Replacing residues in a minibinder against a Knr4/Smi1-like protein

The target is a Knr4/Smi1-like domain-containing protein from Flavobacterium.

Target sequence: MEIEYLQKLKDNPERYPKDREFRFGIKGISIDEIQDLEKLYNNGNHFPKCLRELLFLSGEYSYTFDYGISDSQKEMQEMFREYLEEKGRVIFKPYYIIEVYDGYQFFFVYLDEGDDPQIYEAHPGSSSGAWIRSLGRTIKEYVEFYIDNMKKYGDNFN

Starting binder: LRRLEAILRAQIDAPGEVLQAVWDEGLPVSEEFMFNLRETHKSLQRRFKAVRDARRPEDAATGRPQ

Predicted starting complex, target first:
Amino acid sequence: MEIEYLQKLKDNPERYPKDREFRFGIKGISIDEIQDLEKLYNNGNHFPKCLRELLFLSGEYSYTFDYGISDSQKEMQEMFREYLEEKGRVIFKPYYIIEVYDGYQFFFVYLDEGDDPQIYEAHPGSSSGAWIRSLGRTIKEYVEFYIDNMKKYGDNFN
Amino acid sequence: LRRLEAILRAQIDAPGEVLQAVWDEGLPVSEEFMFNLRETHKSLQRRFKAVRDARRPEDAATGRPQ
């Protein structure tokens, strides 16, 4: 897959500082697996290019986005879409969950907002009526922010 | 392992509760606070997964890096 958006992730395949607590690399999923997800969650239309790149580079595991306790992208999607149903919440257009904080919140993108979509955060269990808001960053911007800040806010490795 | 898994599950709830409270109350927290809180939550999820995977040895051999 040609990388147009996530070159910085491709160039930084391991978390820095390297840390024995499980947050050190990336591994992608195949194009065929991405296409299966597109069939399930986007009616067979391609995901935004940046999301396809994210999955291709780091969809199996990632130090930038956390897929929670799930064993696959599909399991993560099913688990948190079920959580939305339990909370009586609905997202009214095609979307894809990109990171989860088990039982509390998740990050997602809409699938019709261009090739590098804005990340939204959702709190389905919130008592407020405003349970979704923009994160203020696109996928590319968030990944680059994380890579830049893992040196700045990490543990005292130096 | 079952007891350790339950303890780790409870540990995940604490930073998750903080995330929910920051959201619900609109608390004026710094970007550094949020980054560190989310990193703590991610670390706990990964520890839980590692203990769960140790209970399933045949799955752990094919799985994700520790």

Nothing here is measured in a lab: every structure and every effect is a computed prediction.

What happens if the binder's second helix takes E to Q at position 31 and Q to Y at position 45?

Prediction: The candidate scores far below the starting design, which remains the incumbent. E31 forms a salt bridge with the target's R137, while Q45 hydrogen-bonds to its D66 and D102 backbone. Losing the charge or adding a bulky ring could be responsible, but the candidate cannot be placed reliably, and the two replacements cannot be separated.

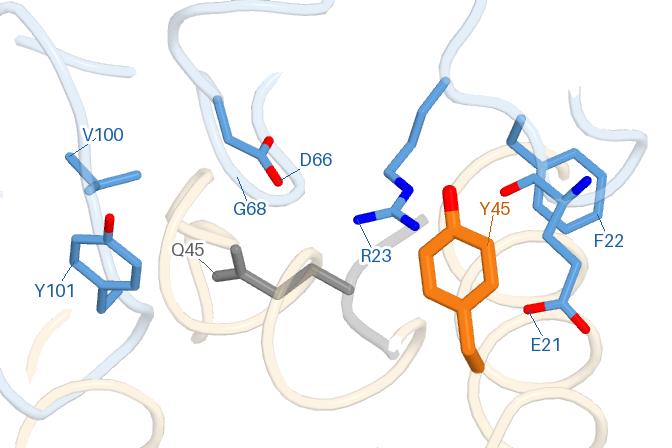
Q to Y at position 45, overlaid on the earlier design's pose near D66, V100 and Y101, with the old side chain gray, the new one orange and target residues blue. Here and below, any dashes link polar atoms that lie close in one sampled model; the text counts only contacts that most of the models share.

How does R to Y at position 38, in the same helix, fare?

Prediction: It is predicted to be deleterious and is dropped. R38 lies against the target's Y101 and F107 and pairs with its E121. Tyrosine cannot supply that positive charge, a plausible cause, although its own contacts are too uncertain to read.

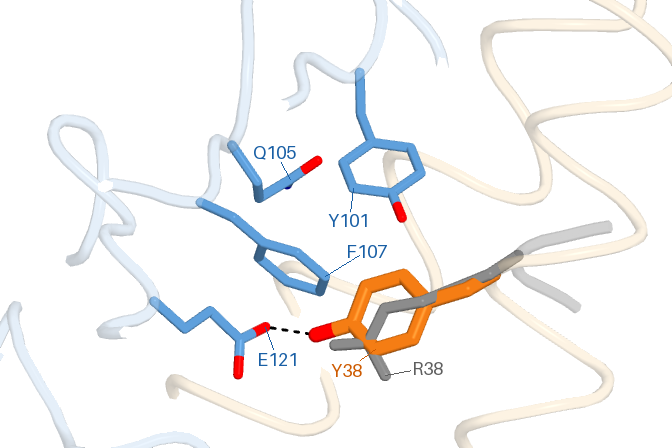
R to Y at position 38, with the target's Y101, F107 and E121.

What about D to S at position 13, in the first helix?

Prediction: The effect is predicted to be neutral, so the incumbent stays. D13 hydrogen-bonds to the target's Y104, whereas serine only grazes its D102. New hydrogen bonds from the binder's G16 and Q20 to the target's Q105 may offset this and other losses.

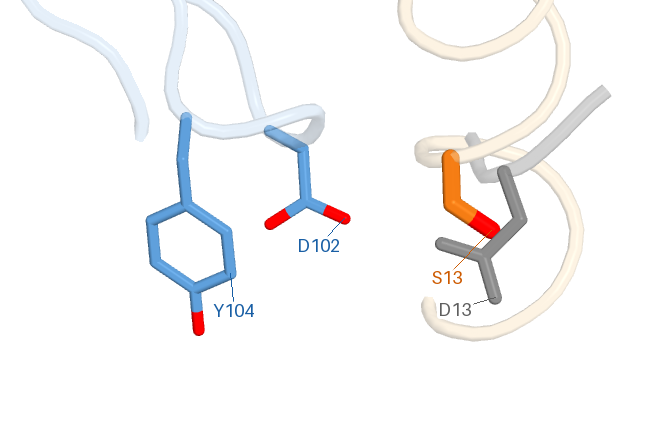
D to S at position 13, with the target's D102 and Y104.

What follows from E to R at position 31 together with R to Y at position 64, in the tail loop?

Prediction: The pair is predicted to bind worse and is not kept. Originally, E31 pairs with the target's R137, and R64 hydrogen-bonds to its D71 backbone. An arginine facing R137 could be repelled, but with two replacements and no dependable model of the complex, that remains an inference.

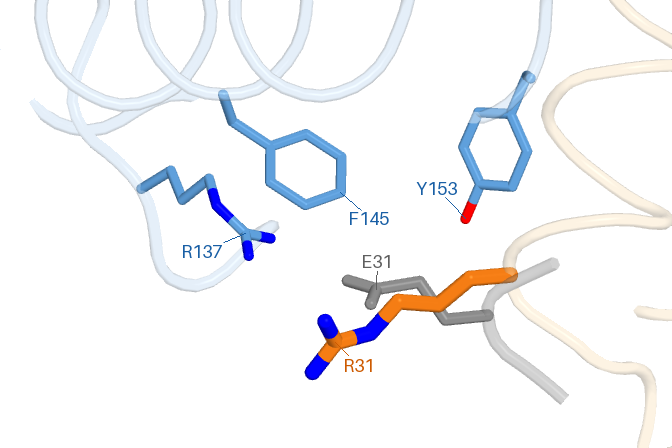
E to R at position 31, with the target's R137, F145 and Y153.

How does the binder respond to P to A at position 15, in the first helix?

Prediction: The predicted effect is strongly positive, and this candidate becomes the incumbent. Neither residue touches the target steadily, and the binder's D13 even loses its bond to the target's Y104, so contacts do not explain the gain. Proline lacks the amide hydrogen that helices use for bonding, while alanine favors helices, so a better-formed helix is a likely reason.

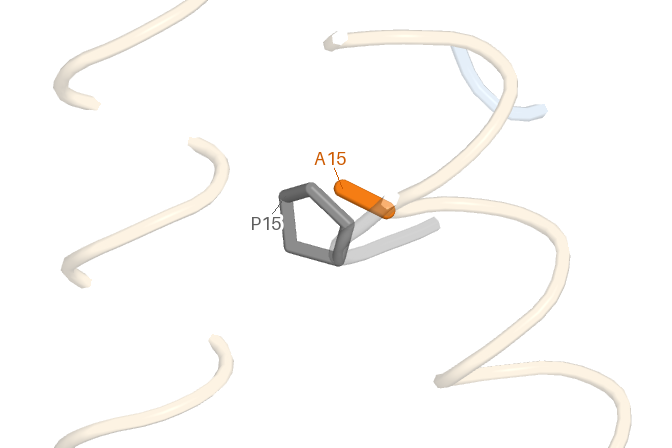
P to A at position 15, with no target residue near enough to draw.

With A15 in place, what comes of L to I at position 19 and Q to I at position 45?

Prediction: This candidate is predicted to bind far worse and is discarded. In the first helix, either residue at 19 rests on the target's Y101. I45 still touches the target's G68 but cannot make glutamine's hydrogen bonds to D66 and the D102 backbone. That loss is the clearer suspect, though neither replacement is tested alone.

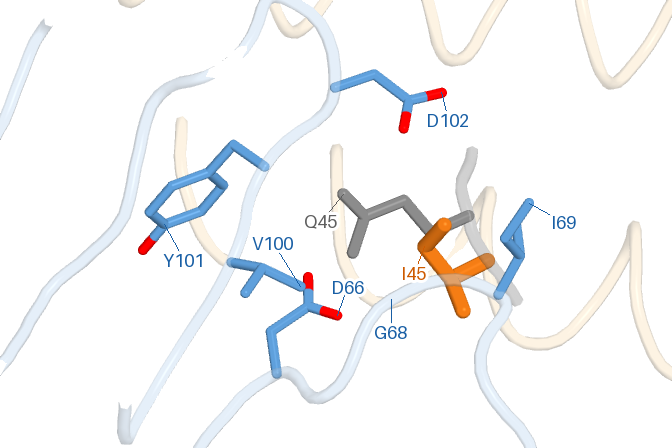
Q to I at position 45, with the target's D66, G68, Y101 and D102.

Where do L to K at position 19 and R to Q at position 64 leave the design?

Prediction: The candidate scores about level with the incumbent, which stays. K19 keeps leucine's contact with the target's Y101 and also reaches Q105, probably because lysine's long carbon chain can stand in for a nonpolar residue. Position 64 now has no lasting target contact with either side chain.

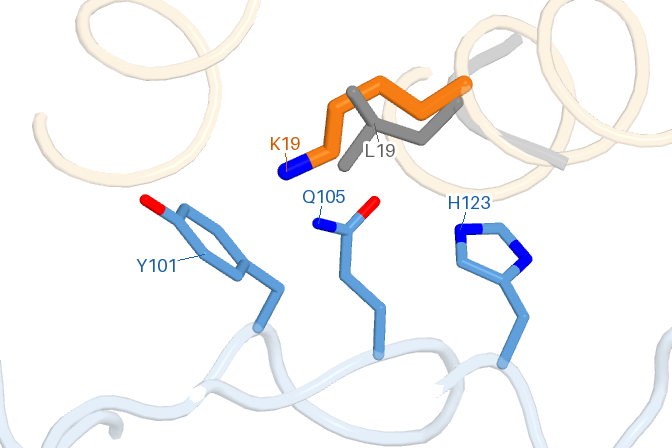
L to K at position 19, with the target's Y101, Q105 and H123.

And L to M at position 19, with Q to R at position 66, the tail's end?

Prediction: Together they are predicted to be neutral and are left behind. M19 lies against the target's Y101 and adds Q105. R66 hydrogen-bonds to the target's R23 backbone, where glutamine has no steady partner. Extra contacts evidently need not improve a design.

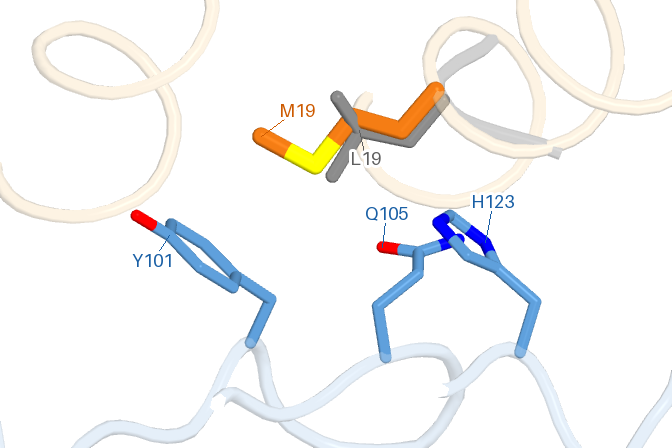
L to M at position 19, with the target's Y101, Q105 and H123.

What does R to M at position 52, late in the second helix, do?

Prediction: Little change in binding is expected, and R52 stays. Arginine forms a salt bridge with the target's D71 and a hydrogen bond to its I69 backbone. Methionine gives up both and nestles against I69, so nonpolar contact may compensate here.

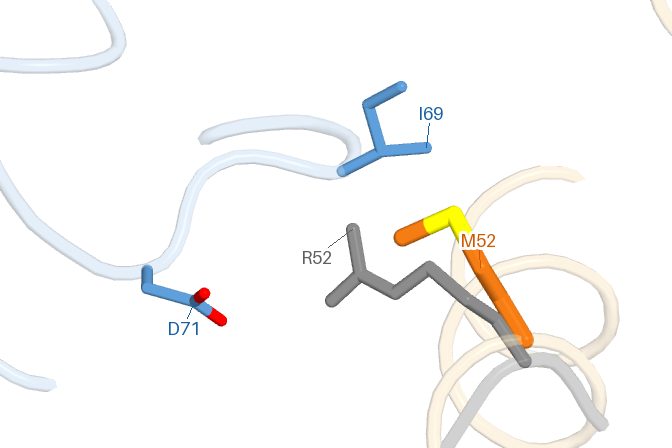
R to M at position 52, with the target's I69 and D71.

One turn earlier, how does K to L at position 49 compare?

Prediction: It scores below the incumbent and is set aside. Both side chains touch the target's I69, but only lysine hydrogen-bonds to its S70 backbone. The binder's R46 and R47 also lose contact with the target's F22. Since the S70 bond also vanishes in the neutral M52 candidate, its loss is probably not the whole explanation.

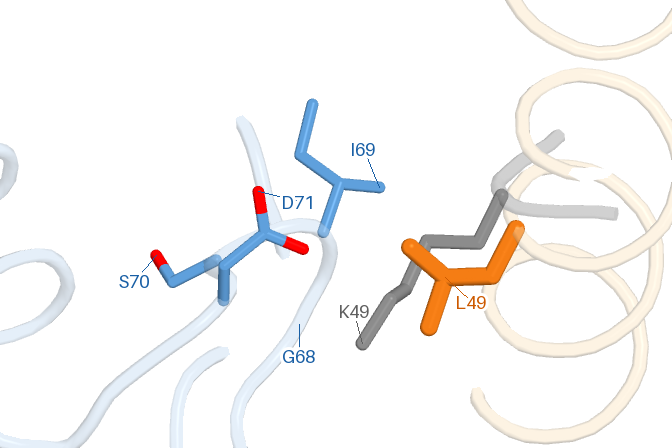
K to L at position 49, with the target's G68, I69, S70 and D71.

What is the effect of R to F at position 38?

Prediction: The predicted effect is negative, so the incumbent holds. Phenylalanine preserves the packing against the target's Y101 and F107 but loses the salt bridge to E121. Packing alone appears insufficient at this site.

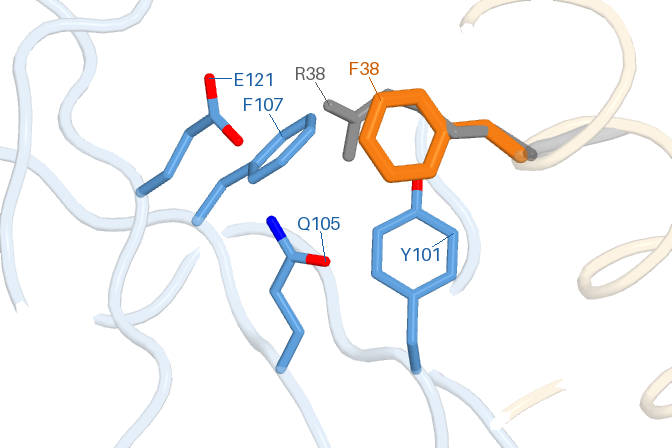
R to F at position 38, with the target's Y101, F107 and E121.

And what of R to K at position 38?

Prediction: Lysine is predicted to bind worse, and arginine stays. K38 retains the target's E121 and Y101 as partners but no longer reaches F107. Taken with the tyrosine and phenylalanine results, this suggests that the site needs both charge and broad packing, which arginine's long, flat-ended side chain supplies.

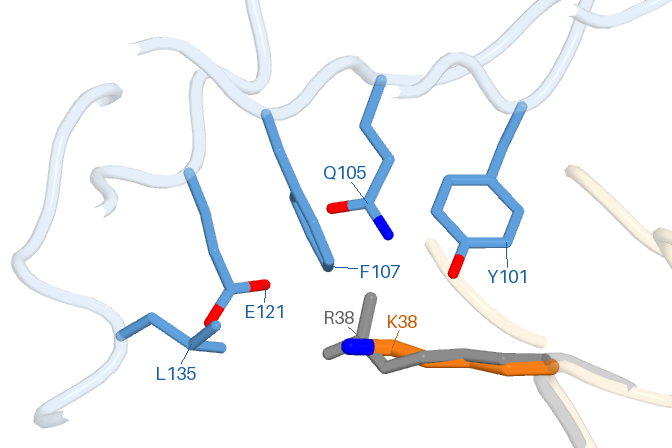
R to K at position 38, with the target's Y101, F107 and E121.

How does F to Y at position 35, in the second helix, turn out?

Prediction: It is predicted to be deleterious and is not adopted. F35 sits against the target's F145, Y146, N149 and F157. Tyrosine keeps Y146 and N149 but trades the two phenylalanines for Y153. Its hydroxyl may suit this largely aromatic patch poorly, shifting the ring.

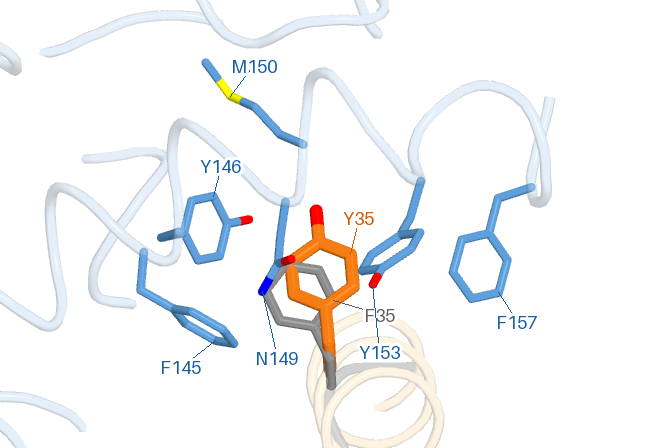
F to Y at position 35, with the target's F145, Y146, N149, Y153 and F157.

What happens with R to L at position 9, in the first helix?

Prediction: The candidate scores below the incumbent, so R9 remains. Arginine only brushes the target's I69 and D102, and leucine makes no steady contact. Such faint contacts explain little, though a positive charge near the acidic D102 may help.

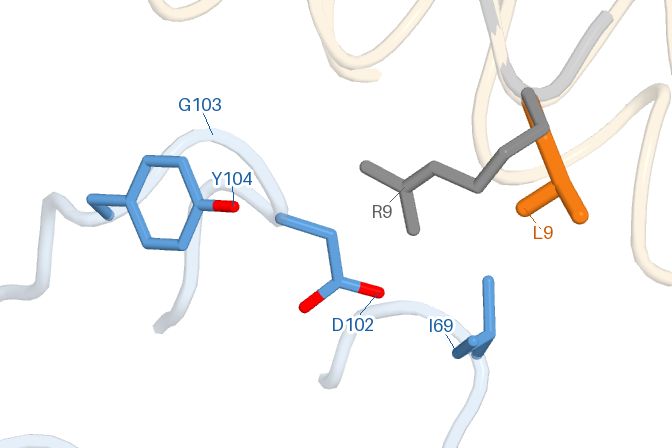
R to L at position 9, with the target's I69, D102 and Y104.

What about the second-helix neighbors, R to K at position 47 and F to H at position 48?

Prediction: The pair is predicted to be beneficial, and the candidate becomes the incumbent. K47 stays against the target's F22 but loses arginine's salt bridge to E21, while H48 only skims the I69 that phenylalanine leans on. Nearby, the binder's R46, K49 and R52 gain contacts with the target's F24, G68 backbone and I69, respectively. The helix may settle better, but neither replacement can be credited alone.

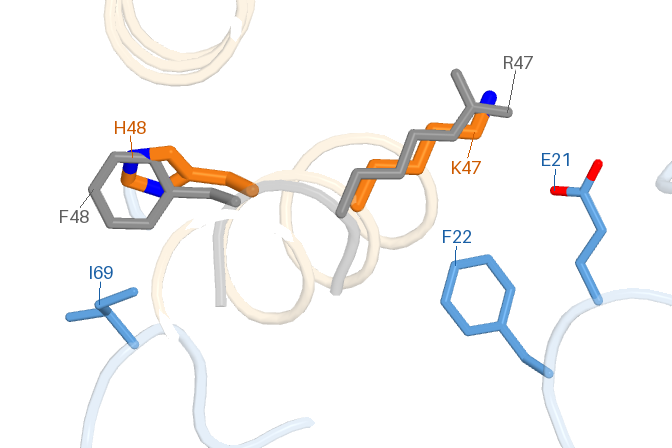
R to K at position 47 and F to H at position 48, with the target's E21, F22 and I69.

With K47 and H48 carried forward, how do H to M at position 41 and Q to R at position 66 fare?

Prediction: They are predicted to bind worse and are not kept. In the second helix, H41 touches the target's Y101 and D102 and hydrogen-bonds to its G103 backbone, whereas methionine keeps only Y101. R66 retains glutamine's contact with the target's Y61 and adds hydrogen bonds to the backbone of E60, S70 and D71. Because R66 also appears in a neutral candidate, losing histidine is the likelier cause, though it is not isolated.

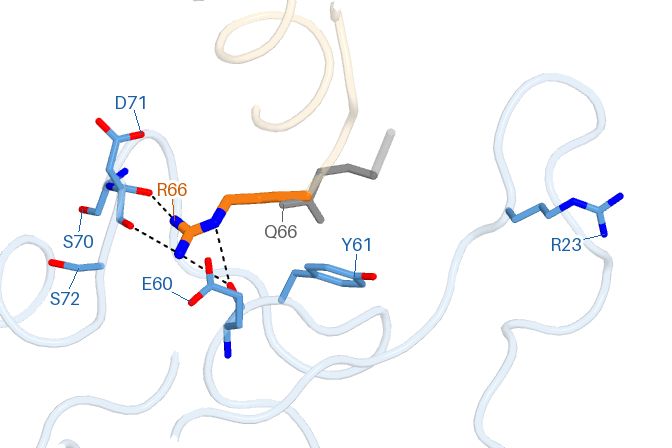
Q to R at position 66, with the target's E60, Y61, S70 and D71.

The best design overall carries A15, K47 and H48. It scores far above the start, and its interface is predicted with confidence.

Final binder: LRRLEAILRAQIDAAGEVLQAVWDEGLPVSEEFMFNLRETHKSLQRKHKAVRDARRPEDAATGRPQ

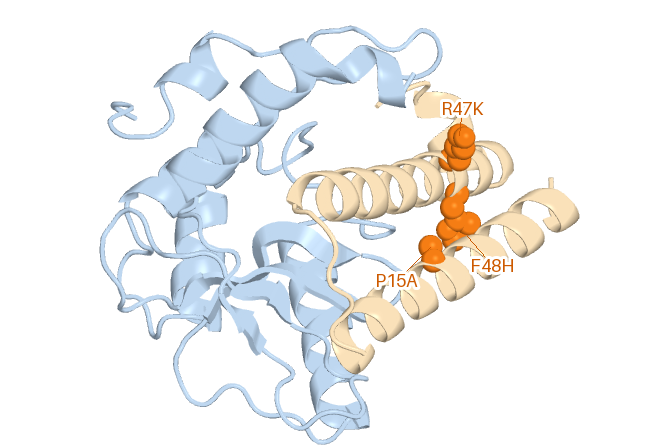
The whole final complex, with the target pale blue, the binder pale orange and side chains that differ from the start as orange spheres.

The predictions favor a second helix with phenylalanine at 35 for the target's aromatic patch, arginine at 38 for Y101, F107 and E121, and lysine at 49 beside I69 and S70. With evidence only from paired replacements, they also favor an acid at 31 facing the target's R137, hydrogen-bonding histidine and glutamine at 41 and 45, and K47 with H48.

In the first helix, they favor arginine at 9 and alanine over proline at 15. The binder's W23, lying against the target's H123, W131 and R133, and its K42, paired with the target's E99, also carry the modelled interface but are never varied. Positions 13 and 52 appear more forgiving, as does 19 with long, flexible side chains. The predictions argue against a hydroxyl on the ring at 35, keeping only charge or only packing at 38, and nonpolar residues in place of the hydrogen-bonding side chains along the target's loops at D66 to S70 and D102 to G103.